Our target is a DUF2285 domain-containing protein from Alphaproteobacteria. The site is a largely helical surface, rich in leucines and bordered by charged side chains.

Here is the target sequence: MDPGTLIIASAPPRFAADGTFDPTAFGKVVADRSDEGDRQVVIGDARGEIHVWMNERAPSRPAIILPLDASLEIRLEVASRFVRRLQGGAAGPLPRALQLTAQRRTRLILLLHALDFRLGGAGPRDIAASLIDAEDAELPALEWKSSATRRKANRLIHDSIALMNGGYKRLLRGG

And here is our starting point, a 63-residue minibinder: MLEEFKKAEEKLLRKGGEDSYAYLAFAFFKKAFKVAAKKDPESAKKALKEAKEFIEEIEKKLR

Here is the predicted structure of the unmutated complex.
Amino acid sequence: MDPGTLIIASAPPRFAADGTFDPTAFGKVVADRSDEGDRQVVIGDARGEIHVWMNERAPSRPAIILPLDASLEIRLEVASRFVRRLQGGAAGPLPRALQLTAQRRTRLILLLHALDFRLGGAGPRDIAASLIDAEDAELPALEWKSSATRRKANRLIHDSIALMNGGYKRLLRGG
Amino acid sequence: MLEEFKKAEEKLLRKGGEDSYAYLAFAFFKKAFKVAAKKDPESAKKALKEAKEFIEEIEKKLR
């Protein structure tokens, strides 16, 4: 289960839990889907959507489940955001680790674009003009050769080719 | 092989959308496959073998 997804289930019978879980009480429901007895709900929030998975459509003593896995600290932070909303407050920002994941995703998308340009015959200056800094891409040749923007464009080319040449396999496996 | 690529892509889009790490990995793989397929028959044969393995790996992660 993705560490950014909050897990809700029925607490065991010995545990008291108040009320029911009503997703509409937390904010605008962006998505609400049931498959084979489980339920996925996405609740809108200005600082990052709240994703909830439940092992049944309507847990009768709703409780948060925190798997004791390598992502436990992230799951605790996700749960804290939910608890703040449950108490009527603002959820706050996504956990830092999930923000870093978003930054990595943004870079991978940029690398896909750079690769498309490169496979079409574009050089570093063309890639810089389209994806980095159009003003720097217009620098005279000597200034361009020493520019940080040229080095960044070359790094995009290098990294995108490395992903195409096998790096995509490690990306699928989590590395 | 085109049918298998289409099925894998559709499953990835349903699971996490265009921005998911698995979909992005698949996007890079598609570009690698196109380059290898155009290079020579031995590169194309190797690319088909790797494509089959990669698609199987995707399907395992989506189960």
């Amino acid at each position: 289960m993705d560490p950014g997804t909050l897990i809700i289930a029925s607490a065991p019978p010995r545990f008291a839990a108040d009320g029911t879980f009503d997703p509409t009480a937390f904010g605008k429901v962006v998505a609400d889907r049931s498959d084979e007895g489980d339920r996925q709900v996405v609740i809108g929030d200005a600082r990052g959507e709240i994703h909830v998975w439940m092992n049944e459509r309507a847990p009768s003593r709703p409780a948060i489940i925190l798997p004791l896995d390598a992502s436990l600290e992230i799951r605790l932070e996700v749960a804290s955001r939910f608890v703040r909303r449950l108490q009527g407050g603002a959820a706050g920002p996504l956990p830092r680790a999930l923000q870093l994941t978003a930054q990595r995703r943004t870079r991978l998308i940029l690398l896909l674009h750079a690769l498309d340009f490169r496979l079409g015959g574009a050089g570093p200056r063309d890639i810089a003009a389209s994806l980095i800094d159009a003003e720097d891409a217009e620098l005279p040749a000597l200034e361009w050769k020493s520019s940080a923007t040229r080095r960044k464009a070359n790094r995009l080319i290098h990294d995108s080719i490395a992903l195409m040449n096998g790096g995509y396999k490690r990306l699928l496996r989590g590395g | 092989m085109l049918e298998e690529f289409k099925k894998a892509e559709e499953k990835l889009l349903r699971k996490g959308g265009e921005d998911s790490y698995a979909y992005l990995a698949f996007a890079f793989f598609k570009k690698a496959f196109k380059v290898a397929a155009k290079k020579d028959p031995e590169s194309a044969k190797k690319a088909l073998k790797e494509a089959k393995e990669f698609i199987e790996e995707i399907e395992k992660k989506l189960r």

The binder's second helix lays L24, A27, F28 and K31 against the target stretch from L108 to L119, while A25 and F29 meet target Y168, L171 and L172. Its third helix also gathers around L172. Every structure here is computed, and every effect rests on a model's assessment of the predicted interface, with nothing measured. Each variant is built on the best design so far, the incumbent, and compared with it. Mutations are always in the binder.

We begin with A25→S, which is predicted to be neutral. Serine keeps alanine's packing against target L171 and L172 and adds a hydrogen bond to the backbone of Y168. That bond may only repay the cost of taking a hydroxyl out of water. The starting design remains the incumbent.

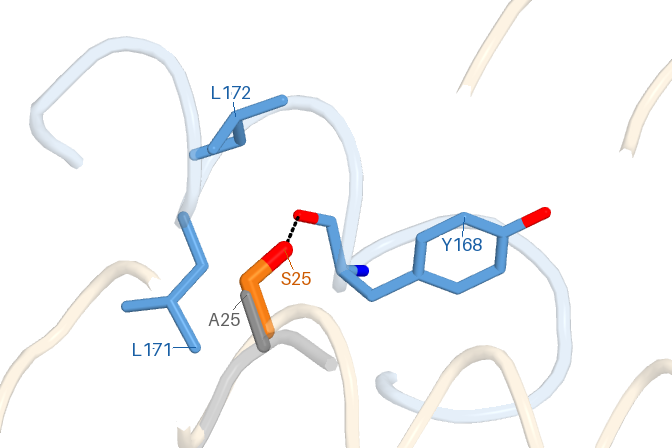
A25→S beside target Y168, L171 and L172, with the old side chain gray, the new one orange and target residues blue. Throughout, dashed lines are the polar contacts of just the one model drawn; the description keeps to bonds found in a majority of the models.

Next come L24→Y, F28→L and E57→L, and predicted binding is essentially unchanged. Tyrosine at 24 extends beyond target L108 and I109 to L100, R105 and L112. The smaller leucine at 28 gives up L111 and L115, keeps L112 and L163, and picks up Y168. Position 57 loses its salt bridge to target R173. Gains and losses may cancel, and nothing is carried forward.

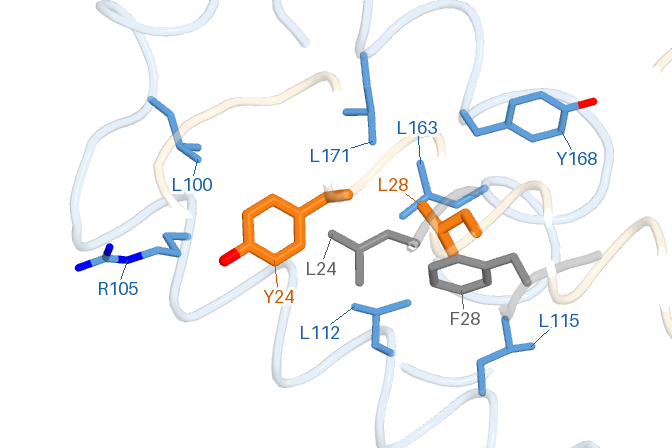
F28→L and L24→Y, with target residues including L100, R105, L112, L115 and L163.

A22→M is predicted to be tolerated. Alanine only grazes target L172, whereas methionine is long enough to rest on it. Several binder residues already cover that leucine, so another perhaps adds little. Alanine stays.

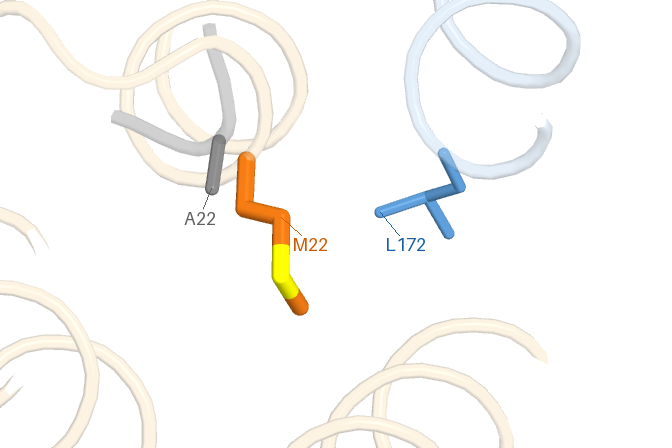
A22→M next to target L172.

With F29→K, V35→L and K61→R, the binder is predicted to bind more weakly. All three keep their partners: target Y168 for position 29, L119 and M164 for 35, and L172 for 61. Elsewhere, binder Y21 loses its hydrogen bond to the target T101 backbone. Lysine may be a poorer neighbour for Y168 than an aromatic ring, but the contacts do not identify a culprit. We keep the incumbent.

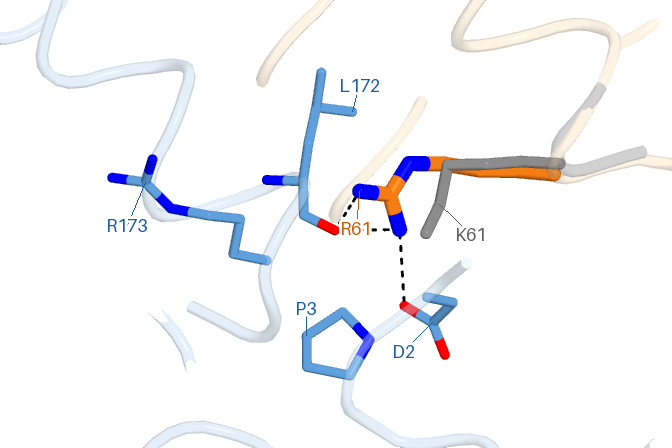
K61→R near target L172 and R173, with the old binder laid onto the new pose.

The combination L24→M, A27→G and E57→G is predicted to be deleterious. Methionine preserves the packing on target L108 and I109 and adds L100. Glycine at 27, however, scarcely reaches L112, and glycine at 57 loses both L172 and the R173 salt bridge. Lost packing and more flexible helices could each contribute, and the variant is dropped.

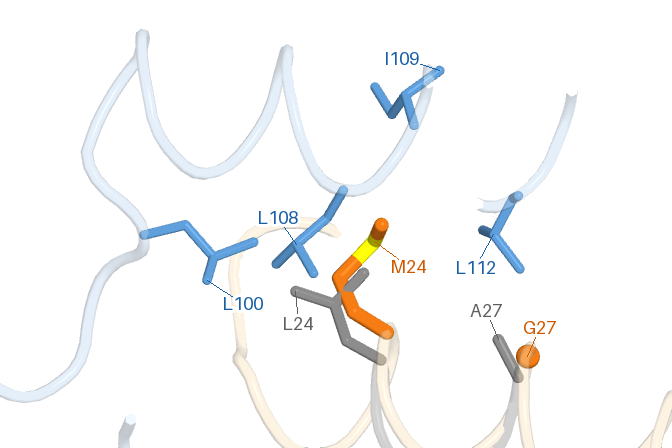
L24→M and A27→G with target L100, L108, I109 and L112, the old binder laid onto the new pose.

For A22→N, A25→S and E57→P, predicted binding is reduced. Asparagine and serine add hydrogen bonds to the target backbone at R173 and Y168, respectively, while proline loses the glutamate's contacts with L172 and R173. Serine was neutral alone, and proline tends to disrupt helices, so position 57 is a reasonable suspect, though unproven. The incumbent stands.

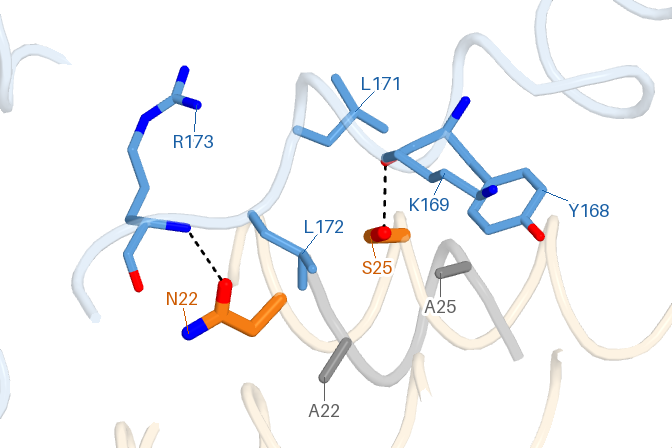
A25→S and A22→N among target Y168, K169, L171, L172 and R173.

Now take L2→E, A25→S and K31→R, which together are predicted to be beneficial. Position 2 has no lasting target contact before or after, and serine again bonds to the Y168 backbone. Arginine, like lysine, lays its chain along target L112, L115, L119 and M164 and ends in a salt bridge to D116. Its broader charged group may suit that arrangement, but we cannot assign the gain to one mutation. All three enter the new incumbent.

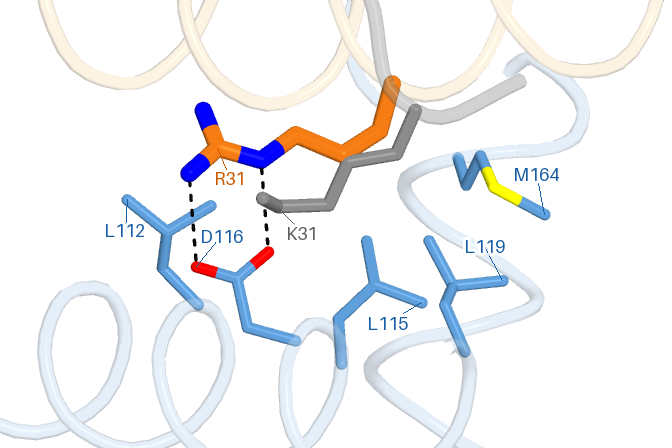
K31→R against target L112, L115, D116, L119 and M164.

Y21→D is predicted to be neutral. Tyrosine bonds to the target T101 backbone and lies against T101, R104, R105, L108 and L171. Aspartate trades all of that for a salt bridge to R104. Either the charge pair compensates, or the tyrosine contributes less than its footprint suggests. Y21 stays.

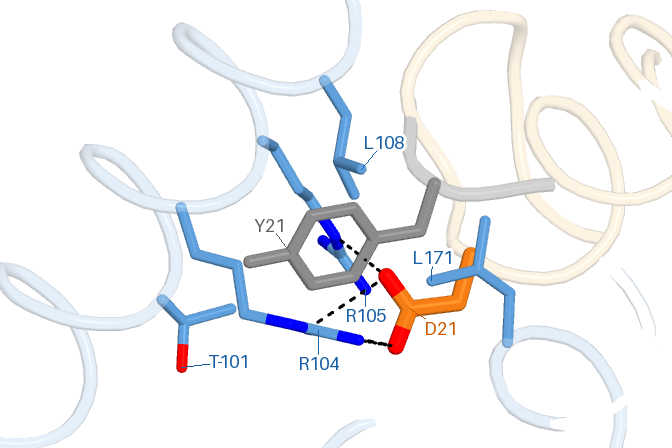
Y21→D with target T101, R104, R105, L108 and L171.

Reversing a previous mutation, S25→A leaves predicted binding about the same. The hydrogen bond to target Y168 disappears, but alanine packs against Y168, L171 and L172. So the bond looks dispensable, and the earlier gain more likely comes from positions 2 and 31, singly or together. The incumbent keeps its serine.

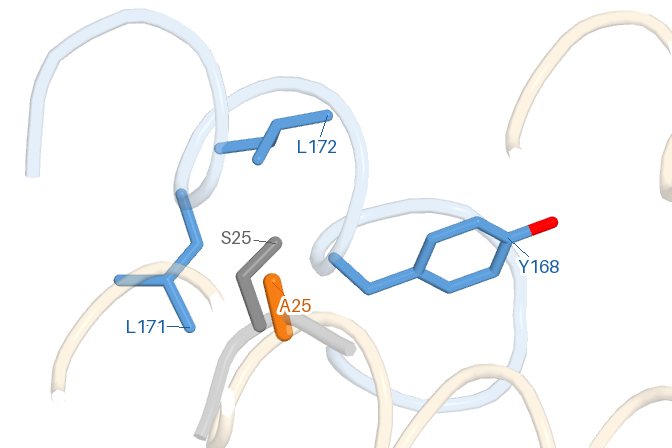
S25→A beside target Y168, L171 and L172.

F28→H, R31→F and E50→K are predicted to be severely damaging. The model cannot place this binder with confidence, so we have no new contacts to read. In the incumbent, F28 sits among target L111, L112, L115 and L163, R31 pairs with D116, and E50 lies near K169. Polar histidine plausibly suits those leucines badly, although the removed charge pair and the charge reversal may also matter. The variant is discarded.

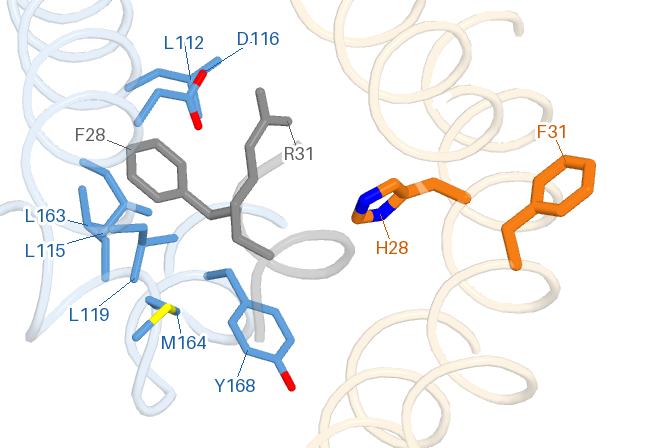
F28→H and R31→F laid onto the earlier design's pose, with target residues including L112, L115, D116 and L163.

With D19→E, A22→M and F28→R, the binder is predicted to bind far worse, again without a reliable pose. The change at 19, next to target R105, is conservative, and methionine at 22 was tolerated alone. That points toward arginine at 28, which would put a charge among the target's leucines. Since the variant with leucine at 28 held its ground, the requirement seems to be a hydrophobic side chain. We keep the incumbent.

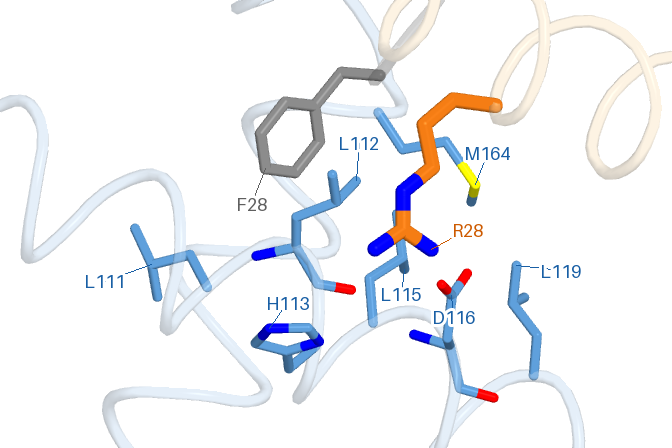
F28→R laid onto the earlier design's pose, with target residues including L111, L112, L115 and M164.

D19→Y, S25→T and E57→R are predicted to be deleterious. Position 19 loses touch with target R105. Threonine keeps L171 but loses L172 and the Y168 hydrogen bond, while arginine at 57 forfeits the R173 salt bridge. Binder I58 also slips off L172. Threonine's branch may fit poorly where alanine and serine both fit, although it is not tested alone. None of these is kept.

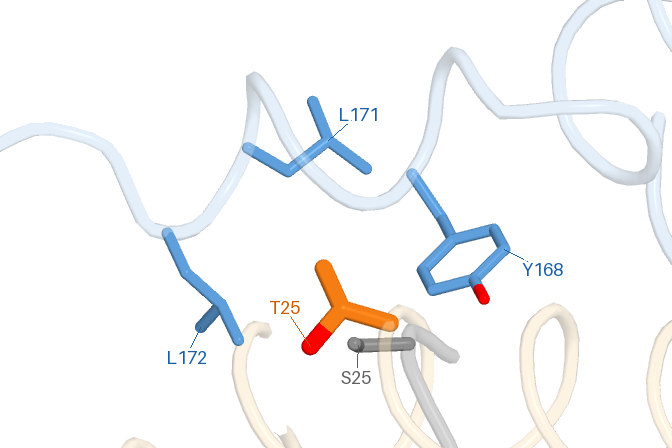
S25→T beside target Y168, L171 and L172.

Then we have F5→I, Y21→P and A32→G, a variant predicted to bind more tightly. Neither residue at 5 steadily touches the target. Proline sheds the tyrosine's contacts apart from a brush with target L171, and glycine withdraws from M164, which binder F28 now reaches. Proline may suit the beginning of a helix, and glycine may let F28 settle in, but the contacts, mostly losses, do not explain the gain. This becomes the incumbent, with all three mutations.

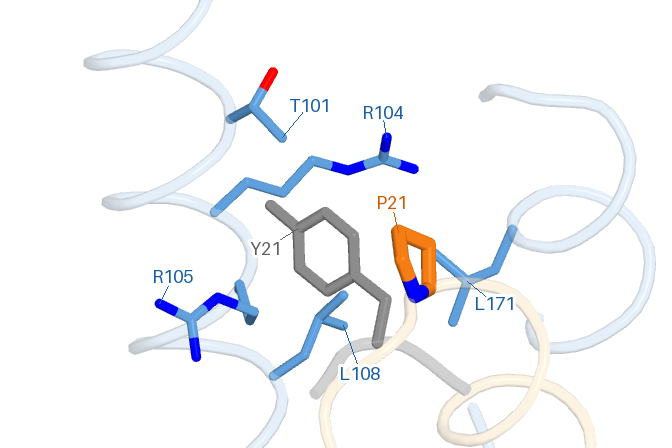
Y21→P with target T101, R104, R105, L108 and L171.

E18→P, D40→G and K61→L are predicted to be tolerated. The first two lie in loops with no sustained target contact either way. Leucine at 61 rests on target L172 as lysine did, suggesting that a hydrocarbon chain suffices here. Binder E50 loses a salt bridge to target K169, with no evident net cost. The incumbent is unchanged.

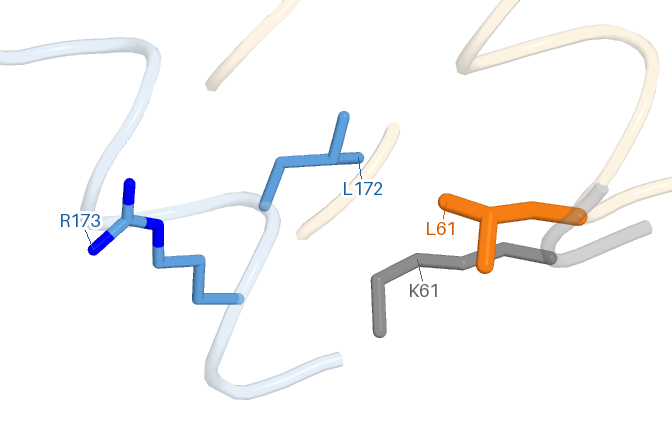
K61→L near target L172 and R173.

For R31→L, E57→R and K61→R, the predicted effect is neutral. Leucine keeps target L115 and L119 but loses L112, M164 and the D116 salt bridge. Position 57 also loses its bridge to R173, while the new arginines at 57 and 61 bond to the target backbone at K169 and L172, respectively. Those bonds may compensate, and neither bridge appears indispensable. We stay with the incumbent.

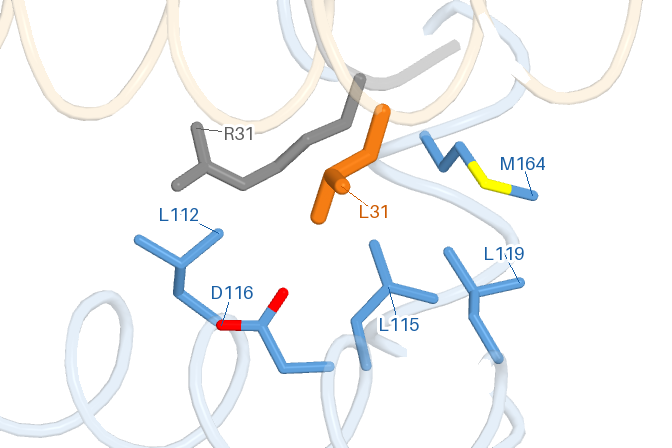
R31→L against target L112, L115, D116, L119 and M164.

D19→Y by itself leaves predicted binding essentially unchanged. Aspartate only skims target R105 and I109, whereas tyrosine packs against I109. This loop position seems permissive. Both D19→Y and E57→R have now appeared in neutral variants, which strengthens the earlier suspicion of threonine at 25, though the background differs. D19 stays.

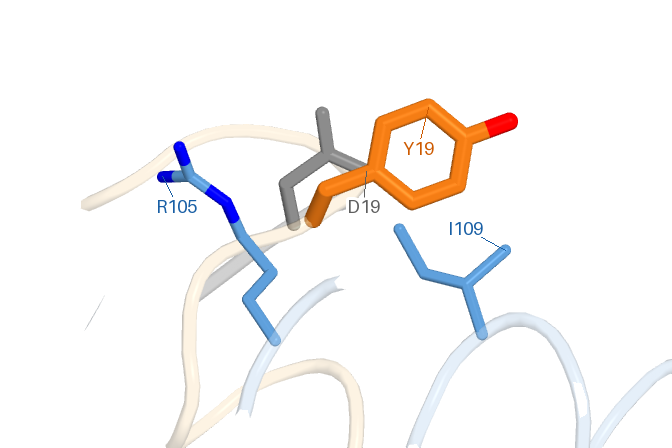
D19→Y near target R105 and I109.

A27→M, F29→W and E50→Q are predicted to be tolerated as a group. The larger side chains keep the same partners, target L112 for 27 and Y168 for 29, while glutamine loses the K169 salt bridge. Binder F28 loses M164 and I58 loses L172. There is apparently room for extra bulk, with no net reward, and the incumbent remains.

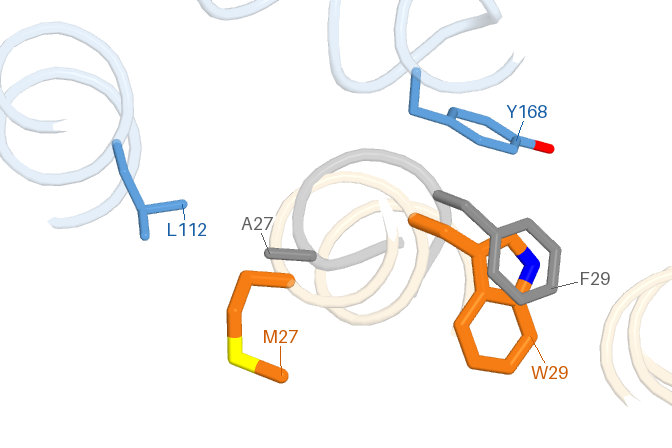
A27→M and F29→W with target L112 and Y168.

I58→V is predicted to be advantageous. Both side chains pack against target L172, valine with one carbon fewer. Elsewhere, binder D19 settles against target R105 and E50 loses its bridge to K169. The shorter side chain may let the helices seat more comfortably, although the contacts offer no clear explanation. Valine is carried forward.

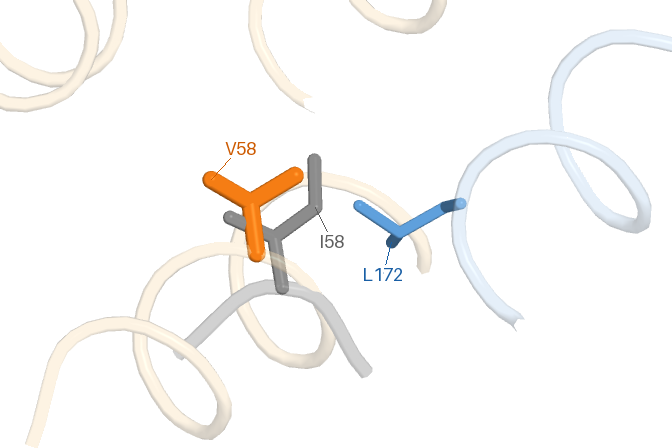
I58→V against target L172.

That variant is the overall best. It carries L2→E, F5→I, Y21→P, A25→S, K31→R, A32→G and I58→V, has a confidently modelled interface, and is predicted to bind far better than the starting design.

Here is its sequence: MEEEIKKAEEKLLRKGGEDSPAYLSFAFFKRGFKVAAKKDPESAKKALKEAKEFIEEVEKKLR

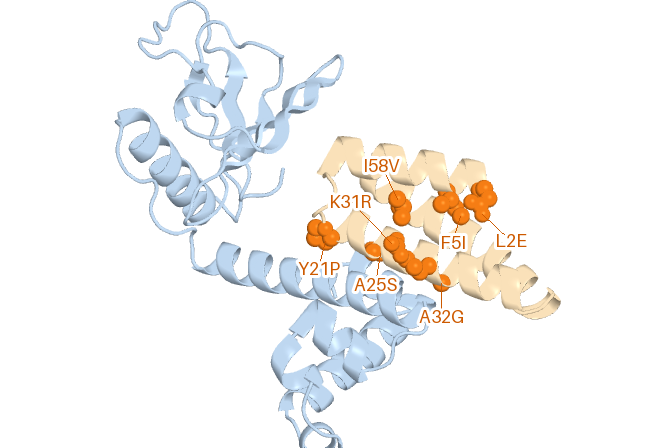
The whole final complex, with the target pale blue, the binder pale orange and side chains that differ from the start as orange spheres.

So what does this target want? The predictions favor hydrophobic coverage of two neighbouring patches. On the first, binder F28 sits among target L111, L112, L115, L163 and M164, flanked by L24, A27 and V35. Position 31 suits a long side chain that crosses the leucines, with arginine also reaching D116, although that salt bridge can be traded away.

On the second patch, around target Y168, L171 and L172, the predictions favor a small residue at binder position 25, alanine or serine, and aromatic rings at 29 and 54, though 54 is never varied. Valine is preferred to isoleucine at 58, and E57 and K61 complete the cover over L172 while accepting some substitutions.

The things to avoid, inferred from combined mutations, are a polar or charged residue at 28, probably threonine at 25, and glycine or proline at 57. Glycine and proline depend on their setting, since the best design has them at 32 and 21. Extra contacts at the rim bring no clear predicted gain, so the predictions favor keeping the hydrophobic centre intact and adjusting the fit around it.